# A nanobody against a Yersinia bacteriophage protein

A phenylalanine in one of the target's loops is the landmark of this site, and the starting nanobody surrounds it with both framework and CDR side chains. The target is a bacteriophage protein from Yersinia, possibly a single domain of it. All structures here, and all gains, losses and ties, are computed estimates rather than measurements.

Target sequence: MLDNPLIILIRTSLLAGLKSRGYEDVNVWQSYQPTQQGTSSEKTLYIHKITNGNHGFAGNQEIYDEQNEVIKRITTEILTPTYQVSSTVVYDENEPFAMTAGDLVYLALSVMQSTEFQNLLLAQDVNIFRAGSIKNITVPSDKSGHEDRPTFDIQITHKNIYTTEVPVVKSVHHRTSRI

Starting nanobody: QVQLVESGGGLVQAGGSLRLSCAASGRIFDDYPMGWFRQAPGKEREIVGAISWTGVSKYYADSVRGRVTISRDYAQNTVYLQMNSLKPEDTAVYYCAAKSLRSSSPRSREDSIDYWGQGTQVTVSS

This is the structural model for those sequences.
């Protein structure tokens, strides 16, 4: 799967999981590109790719296509990109029962570890290989204007499959034996 | 249905300690920040402390800061308020409270609470 469809799948599956739990006021953006500066006070999750990965050799299968007299090579690459998920929530010290950035990032991790989320990805032959621990969580305090920026990493496994044609060598032997 | 049941109140001497418990039933523990309020005779109900859904963030009112600790036990669906160095001024009915993270209207702390317990009396004798 190409990068753009993959991140869209992850984002839309996360939004679906959040919605199924009753959270419809959470924004999910693909990067730290805040296109809506006036909405920075909202509950926001950010997802972006931080590494590419590959699990070694691609798998190969070869099939003879008798109709077209060619050998087709089917190549399977296993790719393991890592994405970072982070959250922002504007802290209001006068609202001690309000959602915190730590709550939001934990909610996202909980959604991504759910069977429902994993099944949505698996329907597109995408799997979560590993989910990391949440880091950079700080306790909301008396300090005005401070926000936690808690973060976790997820490693995704998906396949890239393509077909190439391989020349058939048998015709060389036939040329040497004529006449 | 969500229910909150407080326990652990009683009579204690000044300087003593008391641990309040709030047992929650239903789905309340999964995405509800929880906390404690108290109401002394002739006074308005006031927040004592709160703990976030994940348990990482905690809040304490200035009047009790340094003397109380709030915690959650997810296996027992219970929130605790450990109170130490109790003073006669801590005498009050203590109420467990829970608020949904799905709520988008946190106008007032007391008015924004979705569920209240029935309260437990704490009396601190001099």
């Amino acid at each position: 799967m190409l990068d753009n469809p993959l991140i869209i799948l992850i984002r839309t599956s996360l939004l679906a999981g959040l919605k199924s739990r009753g959270y419809e006021d959470v924004n999910v953006w693909q990067s730290y590109q805040p296109t809506q500066q006036g909405t920075s006070s909202e509950k926001t999750l950010y997802i972006h790719k931080i590494t590419n990965g590959n699990h070694g050799f691609a798998g190969n299968q070869e099939i003879y296509d008798e109709q077209n007299e060619v050998i087709k090579r089917i190549t399977t690459e296993i790719l393991t990109p890592t994405y970072q998920v982070s959250s922002t929530v504007v802290y209001d010290e006068n609202e001690p029962f309000a959602m915190t950035a730590g709550d939001l990032v934990y909610l996202a991790l909980s959604v991504m570890q759910s069977t429902e989320f994993q099944n949505l990805l698996l329907a597109q032959d995408v799997n979560i290989f590993r989910a990391g621990s949440i880091k950079n969580i700080t306790v909301p305090s008396d300090k005005s204007g401070h926000e936690d920026r808690p973060t976790f990493d997820i490693q995704i496994t998906h396949k890239n499959i393509y077909t190439t044609e391989v020349p058939v060598v048998k015709s060389v032997h036939h040329r040497t034996s004529r006449i | 249905q969500v229910q909150l049941v407080e326990s652990g109140g009683g009579l204690v001497q000044a300087g003593g300690s008391l641990r309040l418990s709030c047992a929650a039933s239903g789905r309340i523990f999964d995405d509800y920040p929880m906390g404690w309020f108290r109401q002394a005779p002739g006074k308005e109900r006031e927040i004592v402390g709160a703990i976030s859904w994940t348990g990482v963030s905690k809040y304490y009112a200035d009047s009790v800061r340094g003397r109380v600790t709030i915690s959650r036990d997810y296996a027992q669906n219970t929130v605790y308020l450990q109170m130490n160095s109790l003073k006669p001024e801590d005498t009050a009915v203590y109420y467990c409270a829970a608020k949904s993270l799905r709520s988008s209207s946190p106008r007032s702390r007391e008015d924004s609470i979705d569920y209240w317990g029935q309260g437990t009396q704490v009396t601190v004798s001099s």

Numbering is sequential along each chain, not an antibody scheme. The phenylalanine is target Phe97, enclosed by binder Pro33, Phe37, Ile47, Ala50, Lys99 and Ile113. CDR2 meets the target helix carrying Asp103 and Tyr106, while CDR3 reaches target Arg21, Gly22 and Tyr23. Each variant is built on the reference, meaning the best design so far, and compared with it.

## The borders of the Phe97 loop

Against the target, the Y59E form is predicted to perform worse than the reference. Binder Tyr59 in CDR2 rests on target Pro96, a favorable pairing of rings. The variant yields no reliable pose, so its contacts are unknown, but glutamate plausibly covers proline poorly and brings negative charge toward an acidic loop.

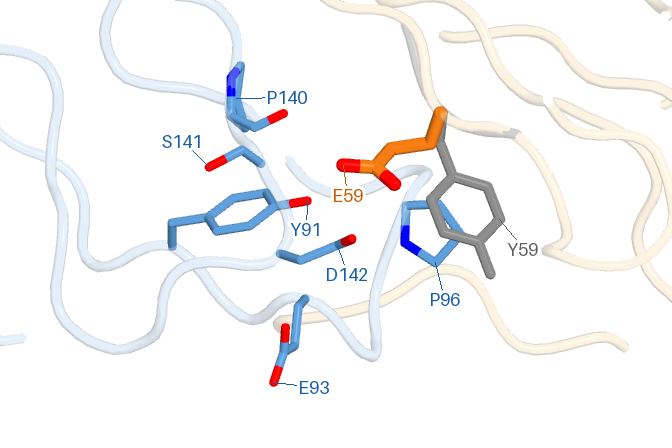
Y59E laid onto the earlier pose near target Pro96, Glu93 and Asp142, with the old side chain gray, the new one orange and target residues blue. In every panel, a dashed line is a polar contact in that particular model; the discussion ignores those that don't recur across predictions.

The computed effect of L101H on binding is a reduction. Binder Leu101 in CDR3 lies against target Tyr23 and Met99, and with histidine the complex cannot be placed with confidence. A rigid, bulkier ring may fit this space less well.

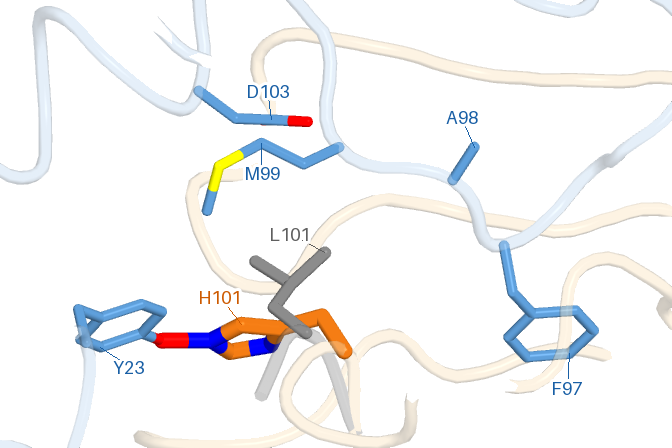
L101H with target Tyr23, Phe97, Met99 and Asp103.

R102Y versus the reference: weaker predicted binding. Binder Arg102 in CDR3 donates a hydrogen bond to the backbone of target Arg21 and lies along Gly22 and Tyr23. The variant's pose is uncertain; tyrosine probably cannot reproduce arginine's flexible reach toward that carbonyl.

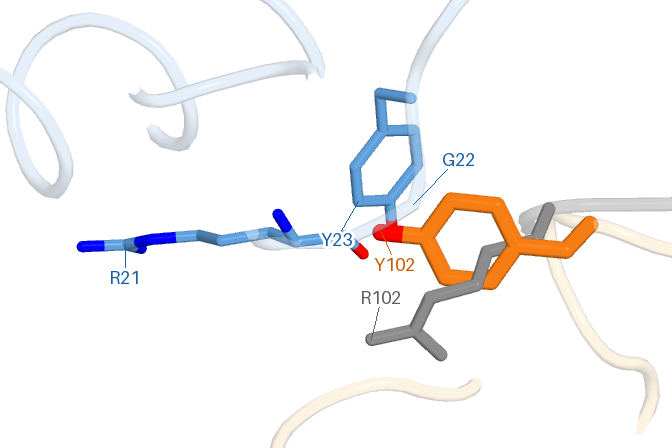
R102Y laid onto the earlier pose beside target Arg21, Gly22 and Tyr23.

## CDR2 and the Phe97 pocket

Grafting S57R onto the reference improves its modelled grip on the target. Binder Ser57 in CDR2 touches target Pro140, whereas arginine stretches across Tyr91 and Thr100. Binder Arg107 also gains contact with target Glu95. A long, positive side chain seems suited to this acidic neighborhood, and the variant becomes the reference.

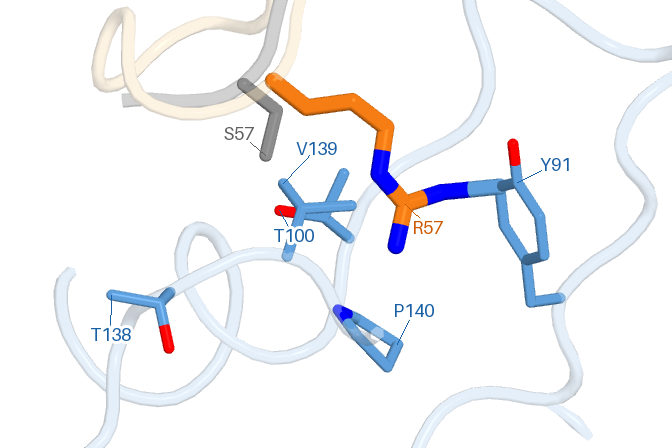
S57R with target Tyr91, Thr100 and Pro140.

The variant combining G35R and V56P is expected to bind far more weakly than the reference. Binder Gly35 only grazes target Phe97, and Val56 leans on target Ile137. No dependable pose emerges. Arginine could crowd the phenylalanine, and proline could distort CDR2, but the two effects cannot be separated.

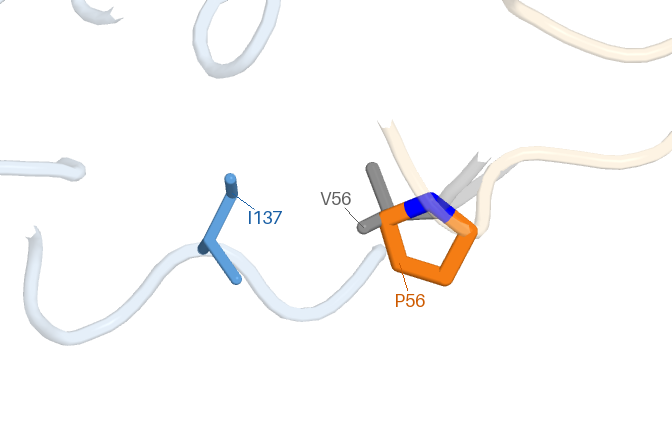
V56P laid onto the earlier pose next to target Ile137.

The K99R form is predicted to perform worse than the reference. Binder Lys99 in CDR3 flanks target Phe97. Arginine keeps that contact and adds a salt bridge to target Glu95, but framework Ile47 loses touch with Phe97. The larger head group may unseat the ring, costing more than the salt bridge returns.

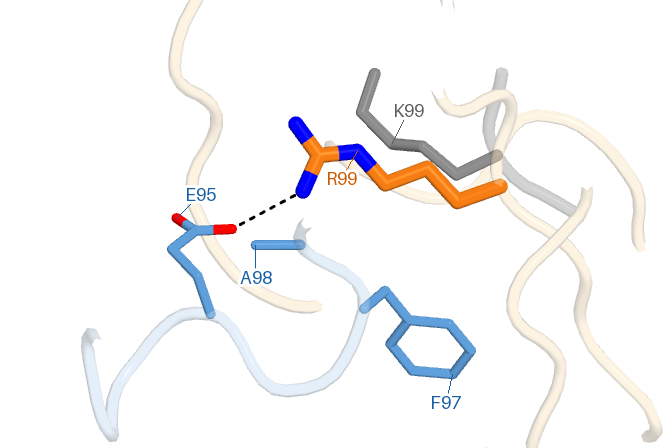
K99R with target Glu95, Phe97 and Ala98.

The computed effect of A97S with R102F is a large reduction in binding. Binder Ala97 sits at the fringe of target Phe97, and Arg102 holds the Arg21 to Tyr23 stretch. The pose is unresolved. Phenylalanine cannot make arginine's hydrogen bond, which fits the tyrosine result, although the serine may contribute too.

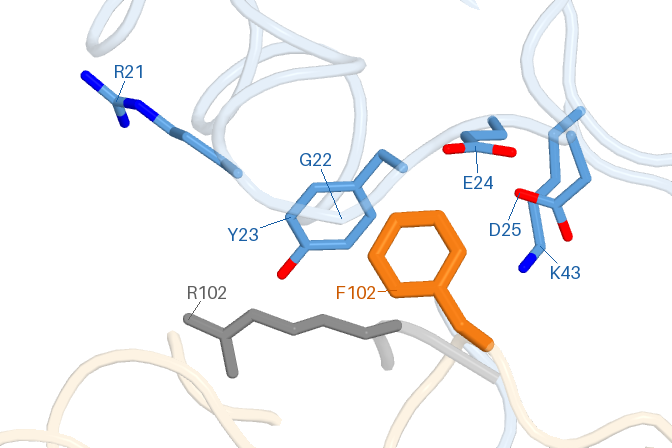
R102F laid onto the earlier pose near target Arg21, Gly22 and Tyr23.

I28T, R57N and S104T together versus the reference: weaker predicted binding. Binder position 28 makes no lasting contact as either residue, and position 104 loses a faint touch on target Asp25. Asn57 hydrogen-bonds to target Thr100 but gives up arginine's contact with Tyr91, while binder Ala97 moves against target Phe97. The shorter reach at 57 is a plausible cause, though it is not isolated.

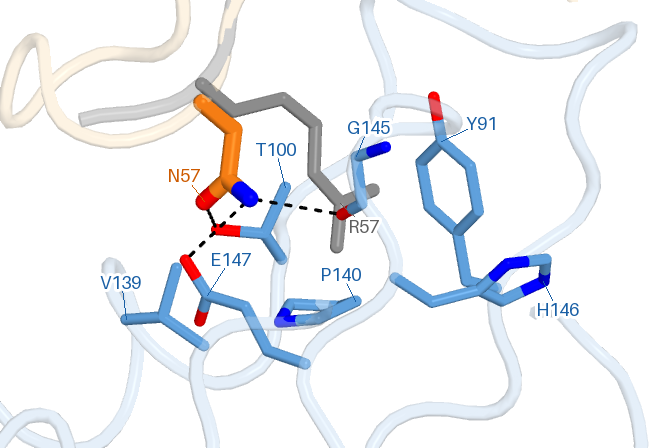
R57N with target Tyr91, Thr100 and Pro140.

## CDR3 along the Tyr23 loop

Grafting L101A onto the reference greatly loosens its modelled grip. Binder Leu101 here touches target Tyr23, Met99 and Asp103, and the alanine variant has no trustworthy pose. A methyl group probably leaves too much of this space empty.

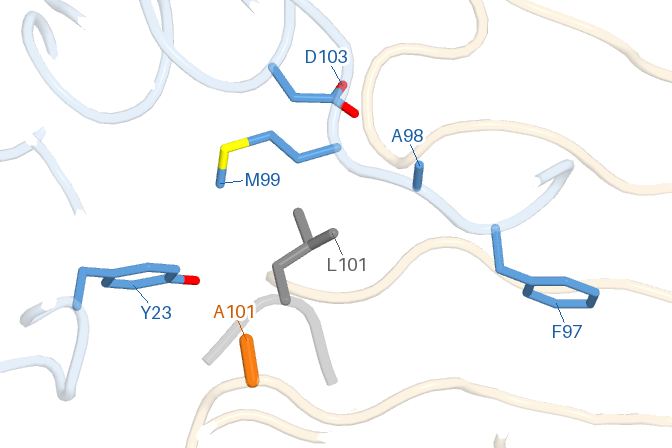
L101A laid onto the earlier pose among target Tyr23, Met99 and Asp103.

The S104N variant is expected to bind on a par with the reference. Binder Ser104 merely brushes target Asp25, and asparagine finds no stable partner. Hydrogen bonds appear from binder Ser103 to target Gly22 and from Arg57 to the target Glu93 backbone, without a net benefit. Ser104 stays.

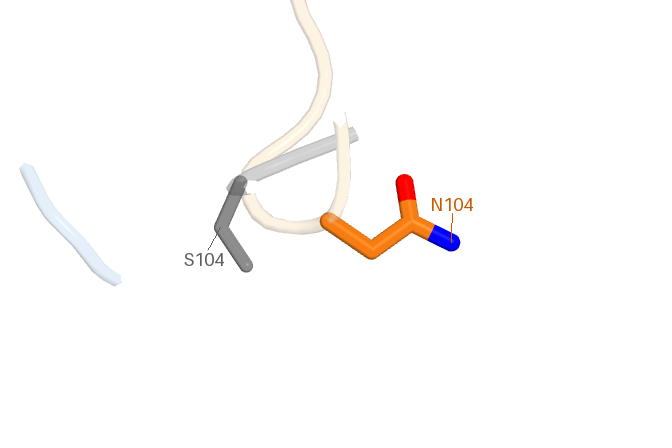
S104N, with the old binder laid onto the new pose and no target residue near enough to draw.

Against the target, the R102Q form is predicted to perform far worse than the reference. Glutamine can donate hydrogen bonds, yet the variant cannot be placed reliably. Taken with the aromatic replacements, this suggests that binder Arg102 serves the target's Arg21 to Tyr23 stretch through its length and charged tip, and that polarity alone is insufficient.

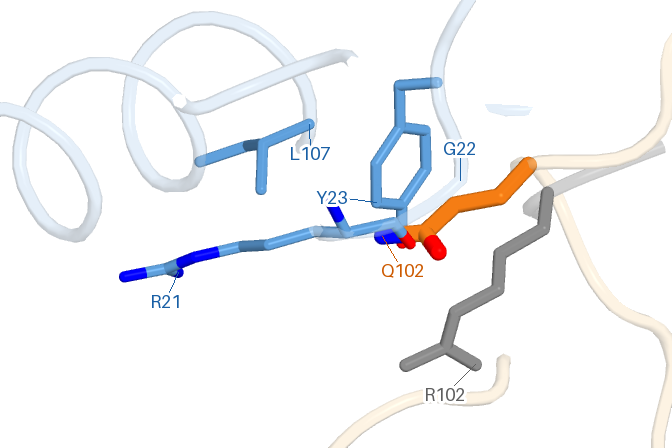
R102Q laid onto the earlier pose with target Arg21, Gly22, Tyr23 and Leu107.

## The Asp103 helix and its surroundings

The computed effect of W53F on binding is an improvement. Binder Trp53 in CDR2 contacts target Asp103 and Leu107; phenylalanine keeps Asp103 and trades Leu107 for Tyr106. Binder Arg57 gains hydrogen bonds to the backbone of target Glu93, Glu95 and Pro96, while binder Leu101 and Arg107 let go of target Tyr23 and Glu95, respectively. The benefit may come from this wider resettling more than from the ring itself. Phe53 is carried forward.

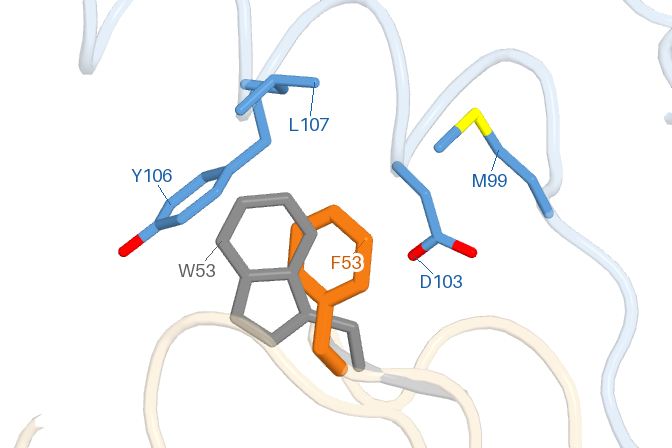
W53F with target Asp103, Tyr106 and Leu107.

D31P, V56D and S104T together versus the reference: stronger predicted binding. Binder Asp31 in CDR1 hardly reaches target Tyr23, whereas proline lays its nonpolar ring against Tyr106 and Leu107. Binder Val56 touches target Ile137 and Thr138; aspartate keeps Ile137 and hydrogen-bonds to Thr100 and the Gly102 backbone. Acidic side chains often suit the start of a helix, which may offset the like charge of nearby target Asp103. Position 104 only skims target Gly22, before and after.

Elsewhere, binder Asp30 meets target Tyr23 and Thr54 meets Gly102. Binder Phe53 and Thr54 lie less closely against target Asp103, though the Phe53 backbone now hydrogen-bonds to it. All three mutations enter the reference, with no way to apportion credit.

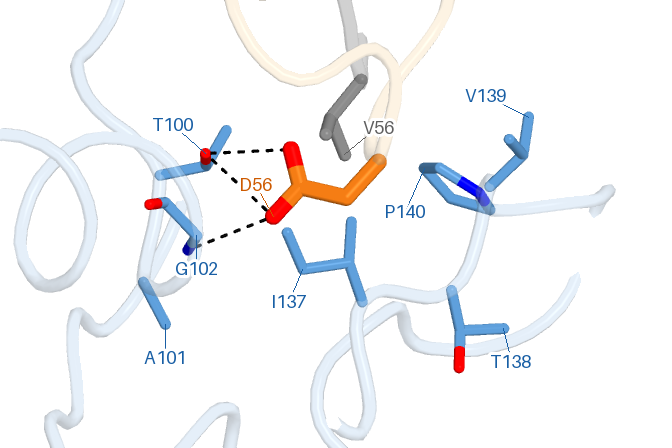
V56D with target Thr100, Gly102 and Ile137.

Grafting G55K and D111N onto the reference improves its modelled grip. Neither binder position, in CDR2 and CDR3 respectively, has a persistent target contact before or after. The new link is a backbone hydrogen bond between binder Thr104 and target Gly22. Direct contacts explain little, although a more positive binder may suit this acidic surface. Both mutations are kept.

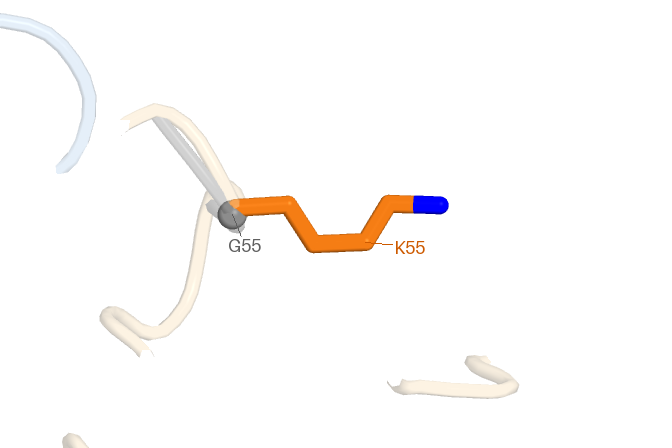
G55K, with no target residue near enough to draw.

## From Met99 to the neighboring loops

The L101N variant is expected to bind about as well as the reference. Binder Leu101 now rests on target Met99. Asparagine keeps that contact, adds Ala98 and hydrogen-bonds to the Phe97 backbone, while its own backbone bonds to target Lys43. Binder Ser52, Ala97 and Ser100 also gain contacts, but Asp30 and Thr104 lose their hydrogen bonds to target Tyr23 and Gly22, and Arg102 lies less closely on target Arg21. Gains and losses seem to cancel. Asparagine's leucine-like shape may explain why it is tolerated, but Leu101 stays.

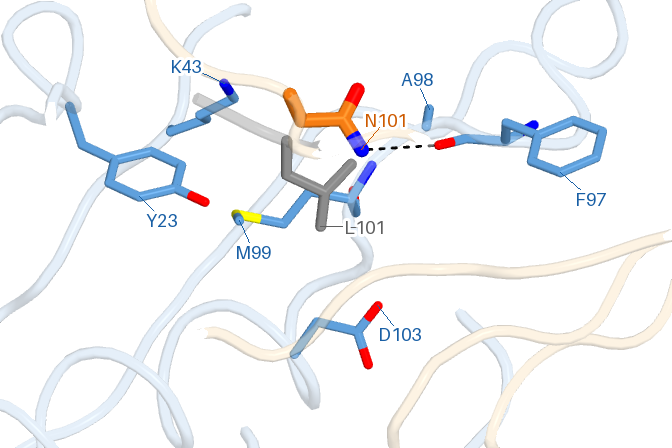
L101N with target Lys43, Phe97, Ala98 and Met99.

The form carrying F53I and R57S is predicted to perform far worse than the reference. Binder Ile53 retains the backbone hydrogen bond to target Asp103 and the Tyr106 contact. Ser57 hydrogen-bonds to target Tyr91 but loses arginine's hold on Thr100 and the Glu93 and Glu95 backbone. Binder Pro31, Ile47 and Thr54 also shed contacts. Losing arginine is the likelier cause, given the earlier results at 57, but isoleucine is not tested alone.

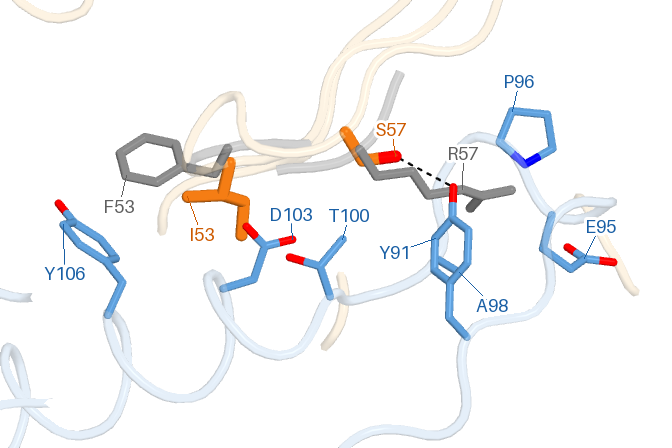
R57S and F53I with target Tyr91, Glu95, Thr100, Asp103 and Tyr106.

The computed effect of F53W, judged against the reference, is neutral. Either ring at binder position 53 touches target Tyr106, with the same backbone hydrogen bond to Asp103. Phenylalanine's earlier advantage therefore appears to depend on the surrounding residues. Phe53 stays.

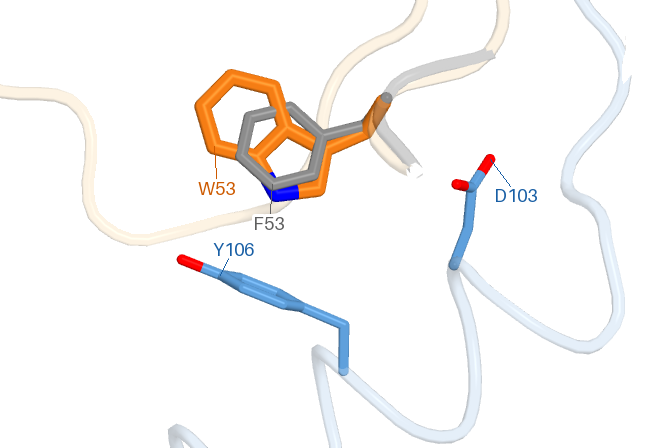
F53W with target Asp103 and Tyr106.

P33H with Y59F versus the reference: weaker predicted binding. Binder Pro33 in CDR1 lines the Phe97 pocket; histidine keeps that contact and hydrogen-bonds to the backbone of target Phe97 and Ala98. Phe59 covers target Pro96 as tyrosine does. Binder Thr54 and Leu101 gain contacts, but Asp30 leaves target Tyr23 and Pro31 leaves Tyr106. Histidine may displace CDR1, though the missing tyrosine hydroxyl could also matter.

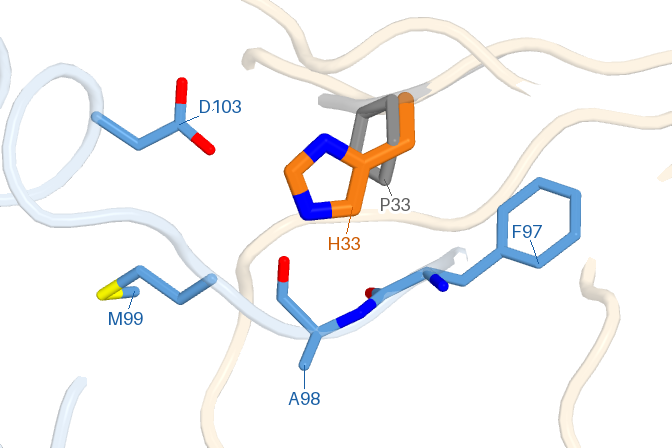
P33H with target Phe97, Ala98, Met99 and Asp103.

## What this target wants

The best design carries D31P, W53F, G55K, V56D, S57R, S104T and D111N. It is predicted to bind far better than the starting nanobody, with a confidently modelled interface.

Final nanobody: QVQLVESGGGLVQAGGSLRLSCAASGRIFDPYPMGWFRQAPGKEREIVGAISFTKDRKYYADSVRGRVTISRDYAQNTVYLQMNSLKPEDTAVYYCAAKSLRSTSPRSRENSIDYWGQGTQVTVSS

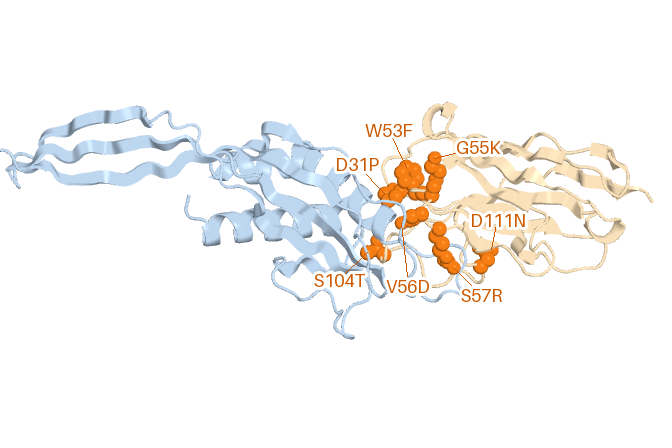
The final complex, with the target pale blue, the binder pale orange and side chains that differ from the start as orange spheres.

The predictions favor keeping the largely nonpolar pocket around target Pro96 and Phe97, formed by binder Pro33, Phe37, Ile47, Ala50, Tyr59, Lys99 and Ile113. They also favor an arginine on either side: binder Arg57 for target Tyr91, Thr100 and the backbone of Glu93 and Glu95, and binder Arg102 for target Arg21 to Tyr23. Binder position 101 suits a medium-sized, branched side chain, leucine or asparagine, against target Met99.

Along the target helix, the models favor an aromatic ring at binder position 53 beside Tyr106, with Thr54 hydrogen-bonding to Asp103. Binder Pro31 and Asp56 add nonpolar cover and hydrogen bonds there, though their support comes from a combined change, as does that for Thr104, Lys55 and Asn111.

The predictions argue against replacing binder Arg102, shortening Arg57, putting alanine or histidine at 101, or placing glutamate at 59. Larger side chains around target Phe97 also warrant caution, because a new salt bridge or hydrogen bond there can come with contacts lost elsewhere and weaker predicted binding overall.